Student: How does an antibody grip a site that combines a proline-bearing loop, where backbone offers much of the hydrogen bonding, with a helix that mixes leucines and charged side chains? The target comes from the uncharacterized FAD-binding protein C1783.01 of Schizosaccharomyces pombe.

Target sequence: YGIFAAPILDVRVLTNPGAVKRTYNLCLDISKYPLLEGKDWKIGGSFGIMPPNSDAEVLHLAHLLKIPQHELYVTKVLRTNGGRWPTIWGEDKPRCLYTSLYHIFKWCSDFISKPPTKSLIRLLAEHTLNPVEKSVLLALSDFRQDESYCRICTQSCVTLPDILEAFPSCHPPVDHLISALPQLMPRWYSISNDPSLANKRLEMAFTVQEYHSPNGQSRTGICTGFLEDLALAFLKARHDGSLANKKFTVPMFRGVQQNPFAK

Starting antibody Fv: VH: EVQLVQSGAEVKKPGESLRISCKGSGYTFTEYHMHWVRQAPGQGLEWMGGISPNSGGTGYNYKFKGRVTISADKSISTAYLQWSSLKASDTAMYYCARAHVLGRERNWFDPWGQGTLVTVSS VL: AIQLTQSPSSLSASVGDRVTITCSATLSLSYMHWYLQKPGQSPQLLIWLGSDRASGVPDRFSGSGSGTDFTLKISRVEAEDVGVYYCMQSYQYPWTFGQGTKVEIK

Predicted starting complex, target first:
Amino acid sequence: YGIFAAPILDVRVLTNPGAVKRTYNLCLDISKYPLLEGKDWKIGGSFGIMPPNSDAEVLHLAHLLKIPQHELYVTKVLRTNGGRWPTIWGEDKPRCLYTSLYHIFKWCSDFISKPPTKSLIRLLAEHTLNPVEKSVLLALSDFRQDESYCRICTQSCVTLPDILEAFPSCHPPVDHLISALPQLMPRWYSISNDPSLANKRLEMAFTVQEYHSPNGQSRTGICTGFLEDLALAFLKARHDGSLANKKFTVPMFRGVQQNPFAK
Amino acid sequence: EVQLVQSGAEVKKPGESLRISCKGSGYTFTEYHMHWVRQAPGQGLEWMGGISPNSGGTGYNYKFKGRVTISADKSISTAYLQWSSLKASDTAMYYCARAHVLGRERNWFDPWGQGTLVTVSS
Amino acid sequence: AIQLTQSPSSLSASVGDRVTITCSATLSLSYMHWYLQKPGQSPQLLIWLGSDRASGVPDRFSGSGSGTDFTLKISRVEAEDVGVYYCMQSYQYPWTFGQGTKVEIK
């Protein structure tokens, strides 16, 4: 299935007073979602959301990589043959991809939700000029032991931008970096209503995933942070009476719910 | 016109129970949270807790958890703050306040009730 | 809990003076809310979402700031502005207020 821009019809704040976590309900318009013959939405089924990175995170990464802001948006030809960039949408055929670094960082590369792999840290070490900084990165990427990597990168929720900030002499080639970064993956949510009975309206609840960076800054998960930002903008527009002049959409696609009793 | 009208002043002894009320009018009671704020004599404002009248969900400042109960009766648009056993340190002005809840840090109080003075002395 | 510290804790001003009240937070925030409690009255909303004035609040009141530092300004103070000013955060429970700034008018 292709990605569908589902309009938000309603937002409810589900968070009770005193709650530690913030929770929202979204109501999405799926009336124009293209369905295959014989398939329909089911209560308890799943659907995927394709969350982008925020513009603030993309611009921050570009700054750390020393990409001039105007060059971030230039359309480039990226070749997929030779294995550097595997087929982005699951296709096996080599092709030329016509896109910008902005689009790749915004929609395609996951540089926030997971700590850098040891392989990526090794690439960073190879492009680090300061010997002290390089030796630290080499130690973190050491495949013979995991203690330093687990304690510093995994348990402390370290991201690629955190490493680039901590190691200012690290200057990796951008094309090598892009080929080494994991692809942004959809996040899956349960349908909480029966959309066939509710005029093709899909309801879902989500809880904002929060964590703290090594320096104590609050961070949100990519998808729940993205959804919260949309929810907040919708609620503000409704409060201000400006909702009719604005359009809020969620990029989503239908999942398949297997019947556990199918034999 | 949105109004919050609180019950009248109370004079109590330590160990007694008390329930004070806050009645909302001029708006749909279940569309907003209702919160309670304490002000000890000559002191500042202190959030006590609140309730979502629609769901009945409550939450408390840790300082008051276990010492007060917040409830609501949506059929009469009224929220309550209740003590099972008052202390002299509970002497304060108590305000109810309607919370606008737009999510994350976009929440504020408007309007406030007129206040209920509670005096607890032996 | 997020602590809010107001400065000054009190001040005395003449009619027409410019008054500035600051509120410092122990955590980075995007928005601050401000209330005025006039003598013998309940608090009333002045500023919501950092800079939006409540209904009936004169334009001499303005709010600004982000991160850990927020400011309420009165451009030309009037006799009716006497009272205690409070900042409030609603990012994290428990919701907290500043200790208050008492403004007296000479």
């Amino acid at each position: 299935y292709g990605i569908f821009a589902a309009p938000i019809l309603d937002v409810r704040v589900l968070t009770n007073p005193g709650a530690v976590k913030r929770t929202y309900n979204l109501c999405l318009d799926i009336s124009k979602y293209p369905l295959l013959e014989g398939k329909d939405w089911k209560i308890g089924g799943s659907f995927g959301i394709m969350p982008p990175n925020s513009d603030a995170e993309v611009l921050h990464l570009a700054h750390l990589l020393k990409i001039p802001q105007h060059e971030l948006y230039v359309t480039k030809v990226l070749r997929t043959n030779g294995g550097r960039w595997p087929t982005i949408w699951g296709e096996d055929k080599p092709r030329c991809l016509y896109t910008s670094l902005y689009h790749i960082f915004k929609w395609c590369s996951d540089f926030i939700s997971k700590p850098p792999t040891k392989s990526l840290i090794r690439l960073l070490a190879e492009h680090t000029l300061n010997p002290v900084e390089k030796s630290v990165l080499l130690a973190l990427s050491d495949f013979r032991q995991d203690e330093s990597y687990c304690r510093i990168c995994t348990q402390s929720c370290v991201t690629l931008p955190d490493i680039l900030e901590a190691f200012p002499s690290c200057h990796p080639p951008v094309d090598h970096l892009i080929s080494a970064l994991p692809q942004l993956m959809p996040r899956w949510y349960s349908i909480s209503n029966d959309p066939s009975l509710a005029n093709k309206r899909l309801e879902m609840a989500f809880t904002v995933q929060e964590y703290h960076s090594p320096n104590g800054q609050s961070r949100t998960g990519i998808c729940t942070g993205f959804l919260e930002d949309l929810a907040l903008a919708f609620l503000k527009a409704r409060h201000d009476g400006s909702l009719a002049n604005k359009k809020f959409t969620v990029p989503m696609f239908r999942g398949v719910q297997q019947n556990p009793f199918a034999k | 016109e949105v109004q919050l009208v609180q019950s009248g002043a109370e004079v109590k002894k330590p160990g007694e129970s008390l329930r004070i009320s806050c009645k909302g009018s001029g708006y749909t009671f279940t569309e907003y949270h209702m919160h309670w704020v304490r002000q000890a004599p000559g002191q500042g404002l202190e959030w006590m807790g609140g309730i979502s009248p629609n769901s009945g969900g409550t939450g408390y400042n840790y300082k008051f958890k276990g010492r007060v109960t917040i409830s609501a009766d949506k059929s009469i648009s009224t929220a309550y703050l209740q003590w099972s056993s008052l202390k002299a340190s509970d002497t304060a002005m108590y305000y109810c306040a309607r919370a606008h809840v737009l999510g994350r840090e976009r929440n504020w109080f408007d309007p406030w009730g007129q206040g209920t003075l509670v005096t607890v002395s032996s | 809990a997020i602590q809010l510290t107001q400065s000054p804790s009190s001040l005395s001003a003449s009619v027409g003076d410019r008054v500035t009240i600051t509120c410092s937070a122990t955590l980075s925030l995007s928005y601050m809310h401000w209330y005025l409690q006039k003598p013998g009255q309940s608090p009333q909303l002045l500023i919501w979402l950092g800079s939006d004035r409540a209904s009936g609040v004169p334009d001499r009141f303005s709010g600004s700031g982000s991160g850990t530092d927020f400011t309420l300004k009165i451009s030309r103070v009037e006799a009716e502005d006497v009272g205690v000013y409070y900042c409030m955060q609603s990012y994290q429970y428990p919701w907290t207020f500043g200790q208050g700034t008492k403004v007296e008018i000479k």

Tutor: It has to match both shape and polarity. Every structure and binding outcome here is inferred from prediction, and nothing is measured. Numbering is sequential along each chain, and binder residues are marked heavy or light.

Student: After heavy H33A/L102F, how well does this antibody bind?

Tutor: Probably far less well. In the starting design, our incumbent, heavy H33 in CDR-H1 rests on target P17, while heavy L102 in CDR-H3 lies against target L235, K236 and H239 on the helix. The variant has no reliable pose. Alanine may leave a gap, or phenylalanine may crowd the helix.

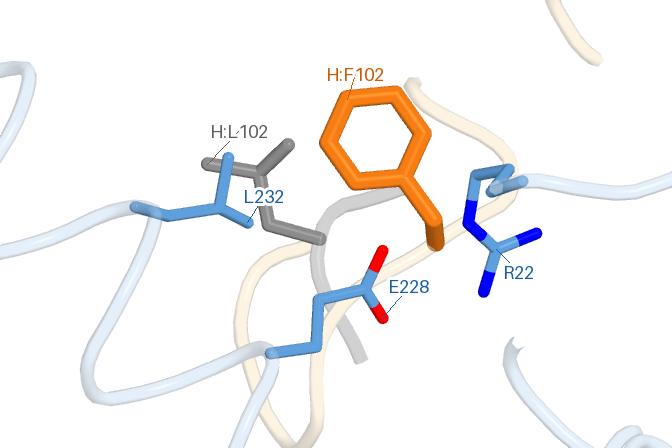
Heavy L102F with target R22, E228 and L232, showing the old side chain in gray, the new in orange and target residues in blue. Only one of the repeated predictions is pictured each time, with dashes for its possible hydrogen bonds; the text counts only contacts that most of the models share.

Student: Is heavy G59W/R106F something I'd regret ordering?

Tutor: Probably; predicted binding gets much worse. Heavy G59 in CDR-H2 makes a backbone-to-backbone hydrogen bond with target P17, and heavy R106 in CDR-H3 touches target L232 and bonds to its backbone. With both swaps, the antibody cannot be placed confidently. Tryptophan may not fit, and phenylalanine's side chain cannot donate a hydrogen bond, but neither swap is tested alone.

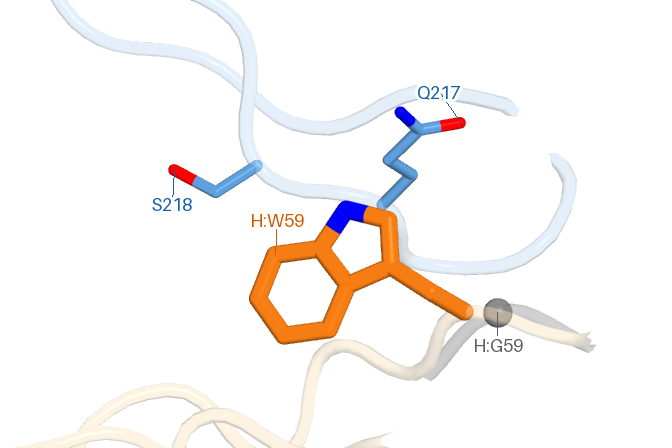
Heavy G59W with target Q217 and S218.

Student: Is heavy H33F with light Y93N likely to gain or lose affinity?

Tutor: Likely to lose a great deal. Heavy F33 still meets target P17. In CDR-L3, light Y93 covers target P17 and G18, whereas asparagine keeps only G18, bonding to its backbone. Heavy W47 gains contact with that glycine, but heavy G59 and R104 lose backbone hydrogen bonds. The new contacts seem a poor exchange.

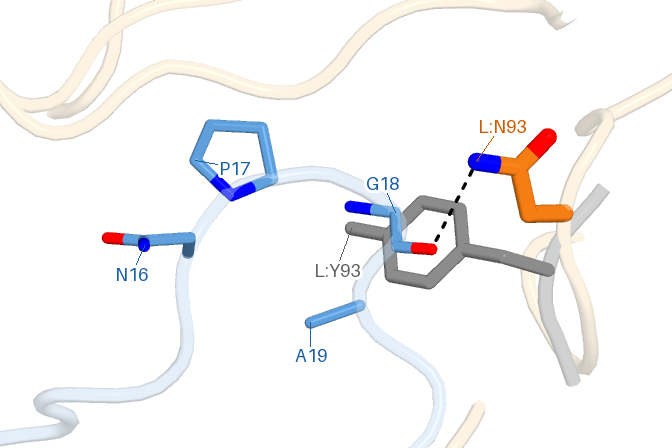
Light Y93N with target N16, P17, G18 and A19.

Student: If we make heavy H33Y with light L27R, do we lose affinity?

Tutor: No, we are predicted to gain it, and this becomes the incumbent. Heavy Y33 keeps target P17, adds contact with T15 and hydrogen bonds to the backbone of V13 and T15, although heavy G59 loses its bond. In CDR-L1, light L27 has no steady contact and arginine only grazes target S218. Tyrosine's hydroxyl, which phenylalanine lacks, is a plausible cause, though the gain belongs to the pair.

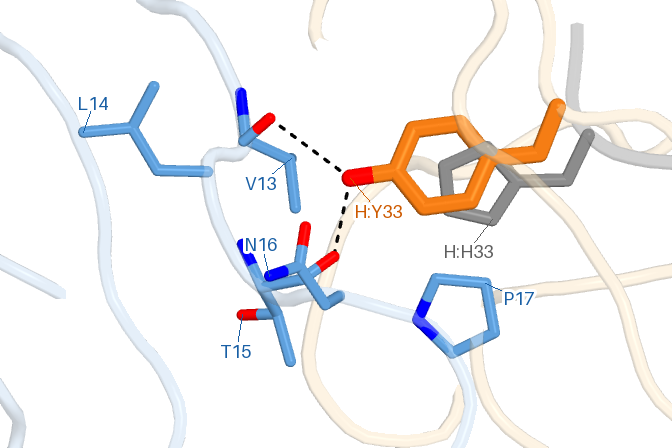
Heavy H33Y with the target loop from V13 to P17.

Student: How does it bind after heavy R106Q with light W48Y?

Tutor: Probably slightly better, so both swaps carry forward. Glutamine keeps arginine's packing and backbone bond at target L232, suggesting that these need no charge. Light W48, in the framework, lies against target K236 and H239, while tyrosine only brushes H239. Heavy R104 gains packing against target E228, and heavy L102 loses target K236. These mixed changes don't clearly explain the gain.

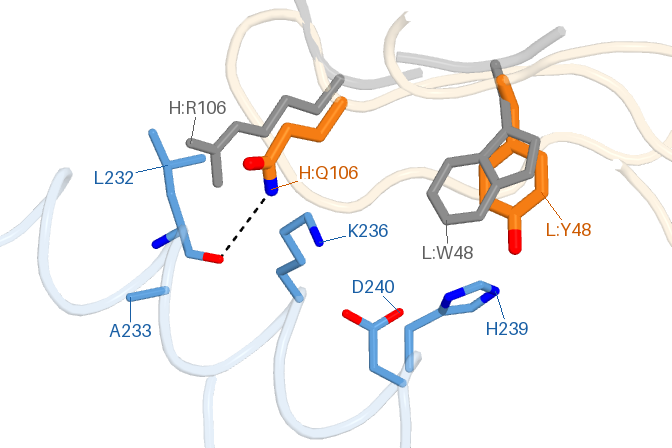
Heavy R106Q and light W48Y with target L232, K236, H239 and D240.

Student: Would I regret ordering heavy Y33D/Q106R?

Tutor: Probably; expected binding is far worse. No dependable pose remains to compare with the incumbent's hold on target T15, P17 and L232. Earlier designs accommodate heavy R106, so suspicion falls on aspartate, which removes the ring and puts a charge beside the proline.

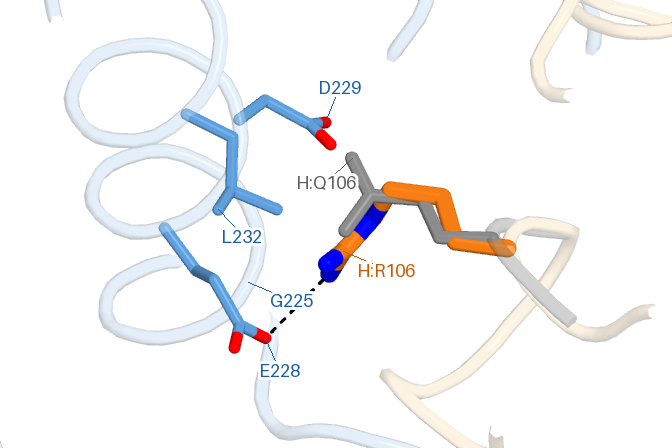
Heavy Q106R with target G225, E228, D229 and L232.

Student: Should heavy R104I gain or lose affinity?

Tutor: It is likely to lose heavily. Heavy R104 in CDR-H3 lies along target R22, E228 and L232, makes a backbone hydrogen bond with Y24, and forms salt bridges with E228 and D229. Isoleucine yields no trustworthy pose. Being short, branched and neutral, it presumably replaces neither the reach nor the charge.

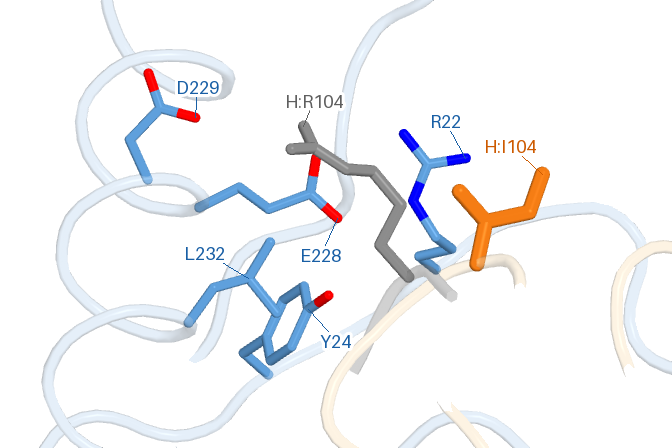
Heavy R104I with target R22, Y24, E228, D229 and L232.

Student: Do we lose affinity with light Y48R?

Tutor: Yes, predicted affinity falls sharply. Light Y48 only skims target H239, yet arginine leaves the complex without a convincing pose. So faint a contact doesn't explain this. Perhaps the position needs a ring, or positive charge sits badly near target K236.

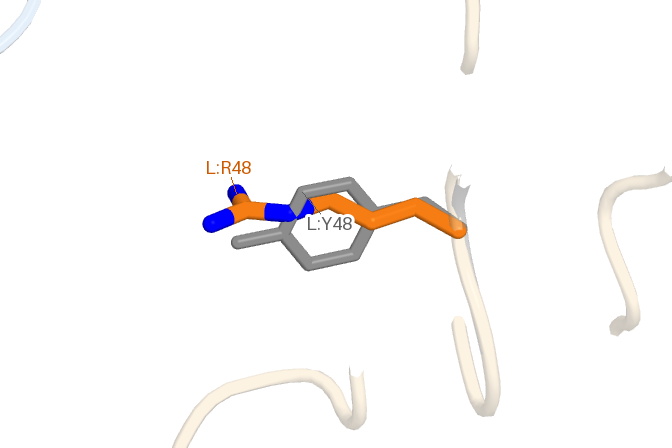
Close-up of light Y48R.

Student: After heavy V101G, how well does it bind?

Tutor: Probably much less well. Heavy V101 in CDR-H3 presses on target V13, which glycine hardly reaches. Heavy G59 regains its bond, but heavy Y33 loses packing on target T15, and heavy R104 loses target D229 and L232. Glycine may make the CDR too flexible.

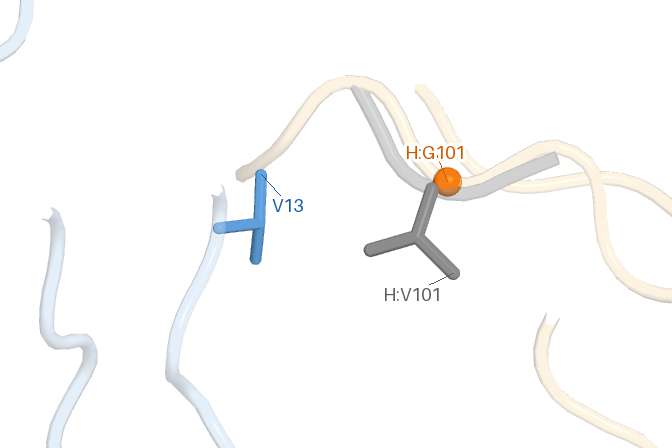
Heavy V101G with target V13.

Student: Would heavy V101S be an order to regret?

Tutor: Not really; predicted binding is about unchanged, and the incumbent stays. Serine also makes scant contact with target V13. Heavy L102 regains target K236, while heavy Q106 loses its hydrogen bond and heavy R104 its bridge to target D229. Since serine is tolerated, lost valine packing alone seems unlikely to explain glycine's result.

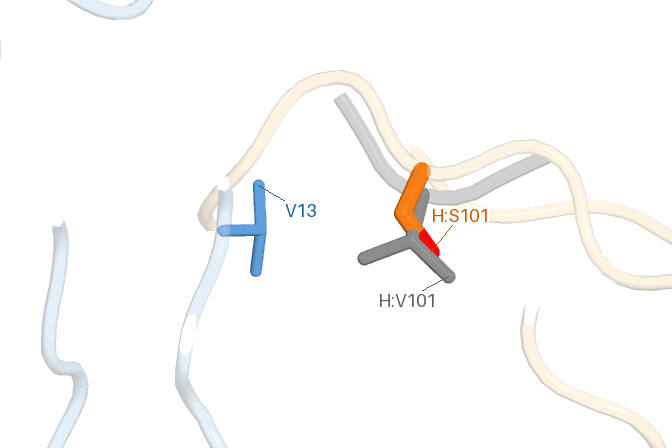
Heavy V101S with target V13.

Student: How would you assess heavy V101N, as a gain or a loss?

Tutor: Likely a gain in affinity, making it the new incumbent. Asparagine sits against target V13 as valine does. Heavy Y33 loses its bond to that residue, and heavy R104 loses its bridge to target D229 and nears the positive target R22. The contacts don't account for the improvement, though a polar side chain large enough to pack may suit this spot.

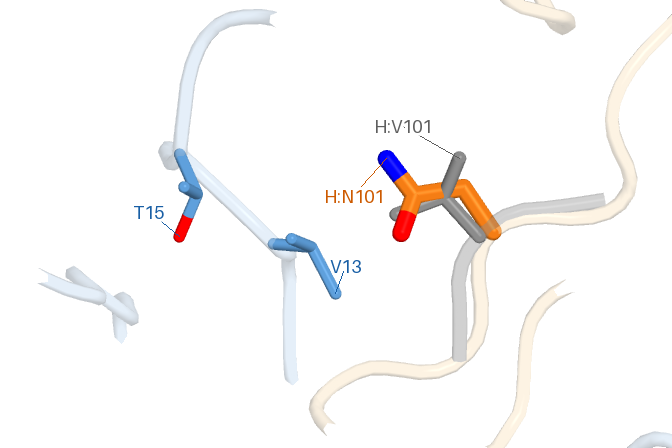
Heavy V101N with target V13 and T15.

Student: If we make light Y91N, does affinity drop?

Tutor: No, it is expected to hold, and the incumbent is unchanged. Light Y91 in CDR-L3 just grazes target E210 and S218, and asparagine makes no lasting contact. Heavy Y33 recovers its bond to target V13. The removed ring appears peripheral.

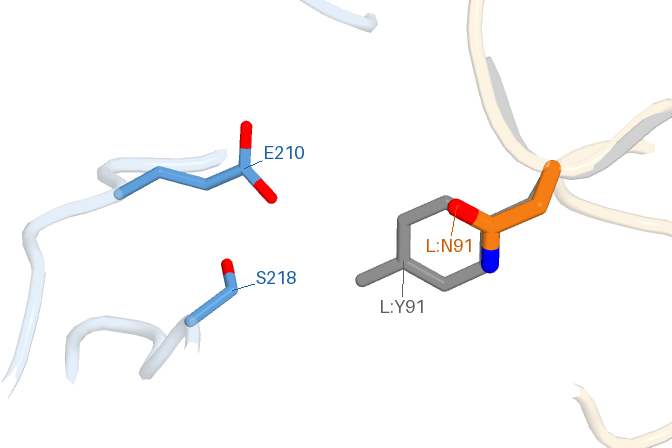
Light Y91N with target E210 and S218.

Student: How well does it bind after heavy G57I/G103M?

Tutor: Probably far less well. Heavy G57 in CDR-H2 brushes target N16 and P17, and heavy G103 in CDR-H3 lightly touches target V13, Y24, L232 and L235. The variant's placement is uncertain. Either glycine may occupy a spot too tight for a large side chain, or allow a backbone turn that other residues resist.

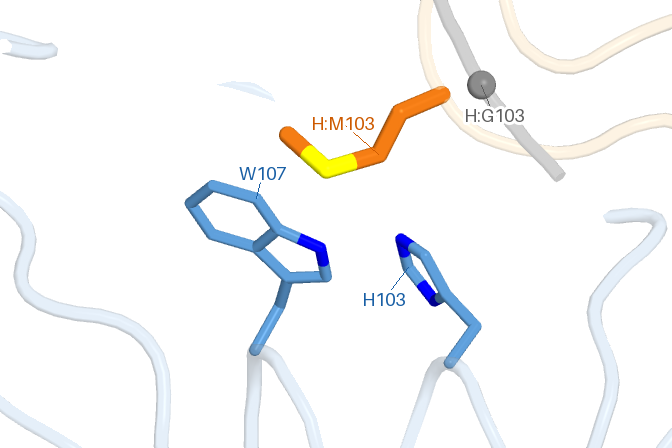
Heavy G103M with target H103 and W107.

Student: Is heavy T58W/R104Y one I'd regret?

Tutor: Probably; modelled binding gets worse. In CDR-H2, heavy T58 grazes target P17, and tryptophan adds only a faint touch on N16. Heavy Y104 keeps arginine's packing and the backbone bond with target Y24, but loses the salt bridge to E228. That loss may outweigh both the relief of repulsion from target R22 and a new hydrogen bond between light Y48 and target H239, though tryptophan could also contribute.

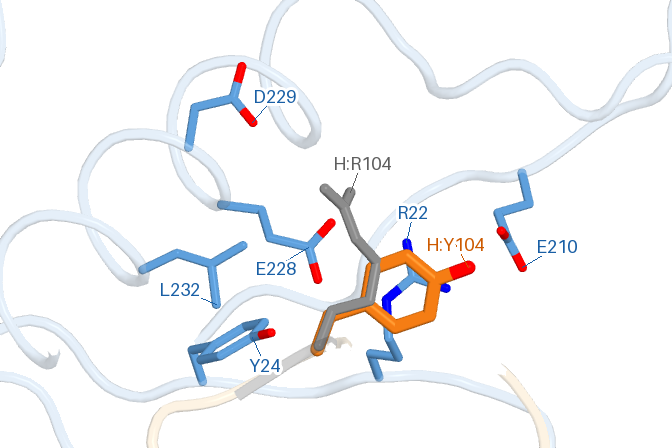
Heavy R104Y with target R22, Y24, E228 and L232.

Student: Which design ranks highest overall?

Tutor: The one with heavy H33Y/V101N/R106Q and light L27R/W48Y. It is predicted to bind far better than the start, with a confidently modelled interface.

Its sequence: VH: EVQLVQSGAEVKKPGESLRISCKGSGYTFTEYYMHWVRQAPGQGLEWMGGISPNSGGTGYNYKFKGRVTISADKSISTAYLQWSSLKASDTAMYYCARAHNLGREQNWFDPWGQGTLVTVSS VL: AIQLTQSPSSLSASVGDRVTITCSATRSLSYMHWYLQKPGQSPQLLIYLGSDRASGVPDRFSGSGSGTDFTLKISRVEAEDVGVYYCMQSYQYPWTFGQGTKVEIK

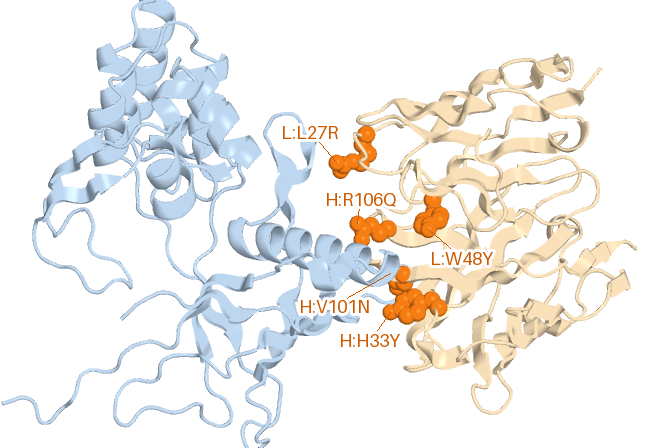
The whole final complex, with the target in pale blue, the binder in pale orange and side chains that differ from the start as orange spheres.

Student: So what does this target want from a binder?

Tutor: On the target loop, the predictions favor rings around P17, supplied by heavy Y33, heavy H35 and light Y93, with heavy Y33 also bonding to target T15's backbone. Beside target V13, asparagine fares best of the residues tried at heavy 101.

Along the helix, they favor heavy R104, long and positive, pairing with target E228, and a hydrogen bond donor such as heavy Q106 at target L232. Hydrophobic heavy L102, heavy W108 and light L49 cover target L235, K236 and H239.

They disfavor glycine at heavy 101, isoleucine at heavy 104 and arginine at light 48. Less certainly, because those swaps come in pairs, they argue against removing the rings at heavy 33 and light 93, or adding bulk at heavy G57, G59 and G103.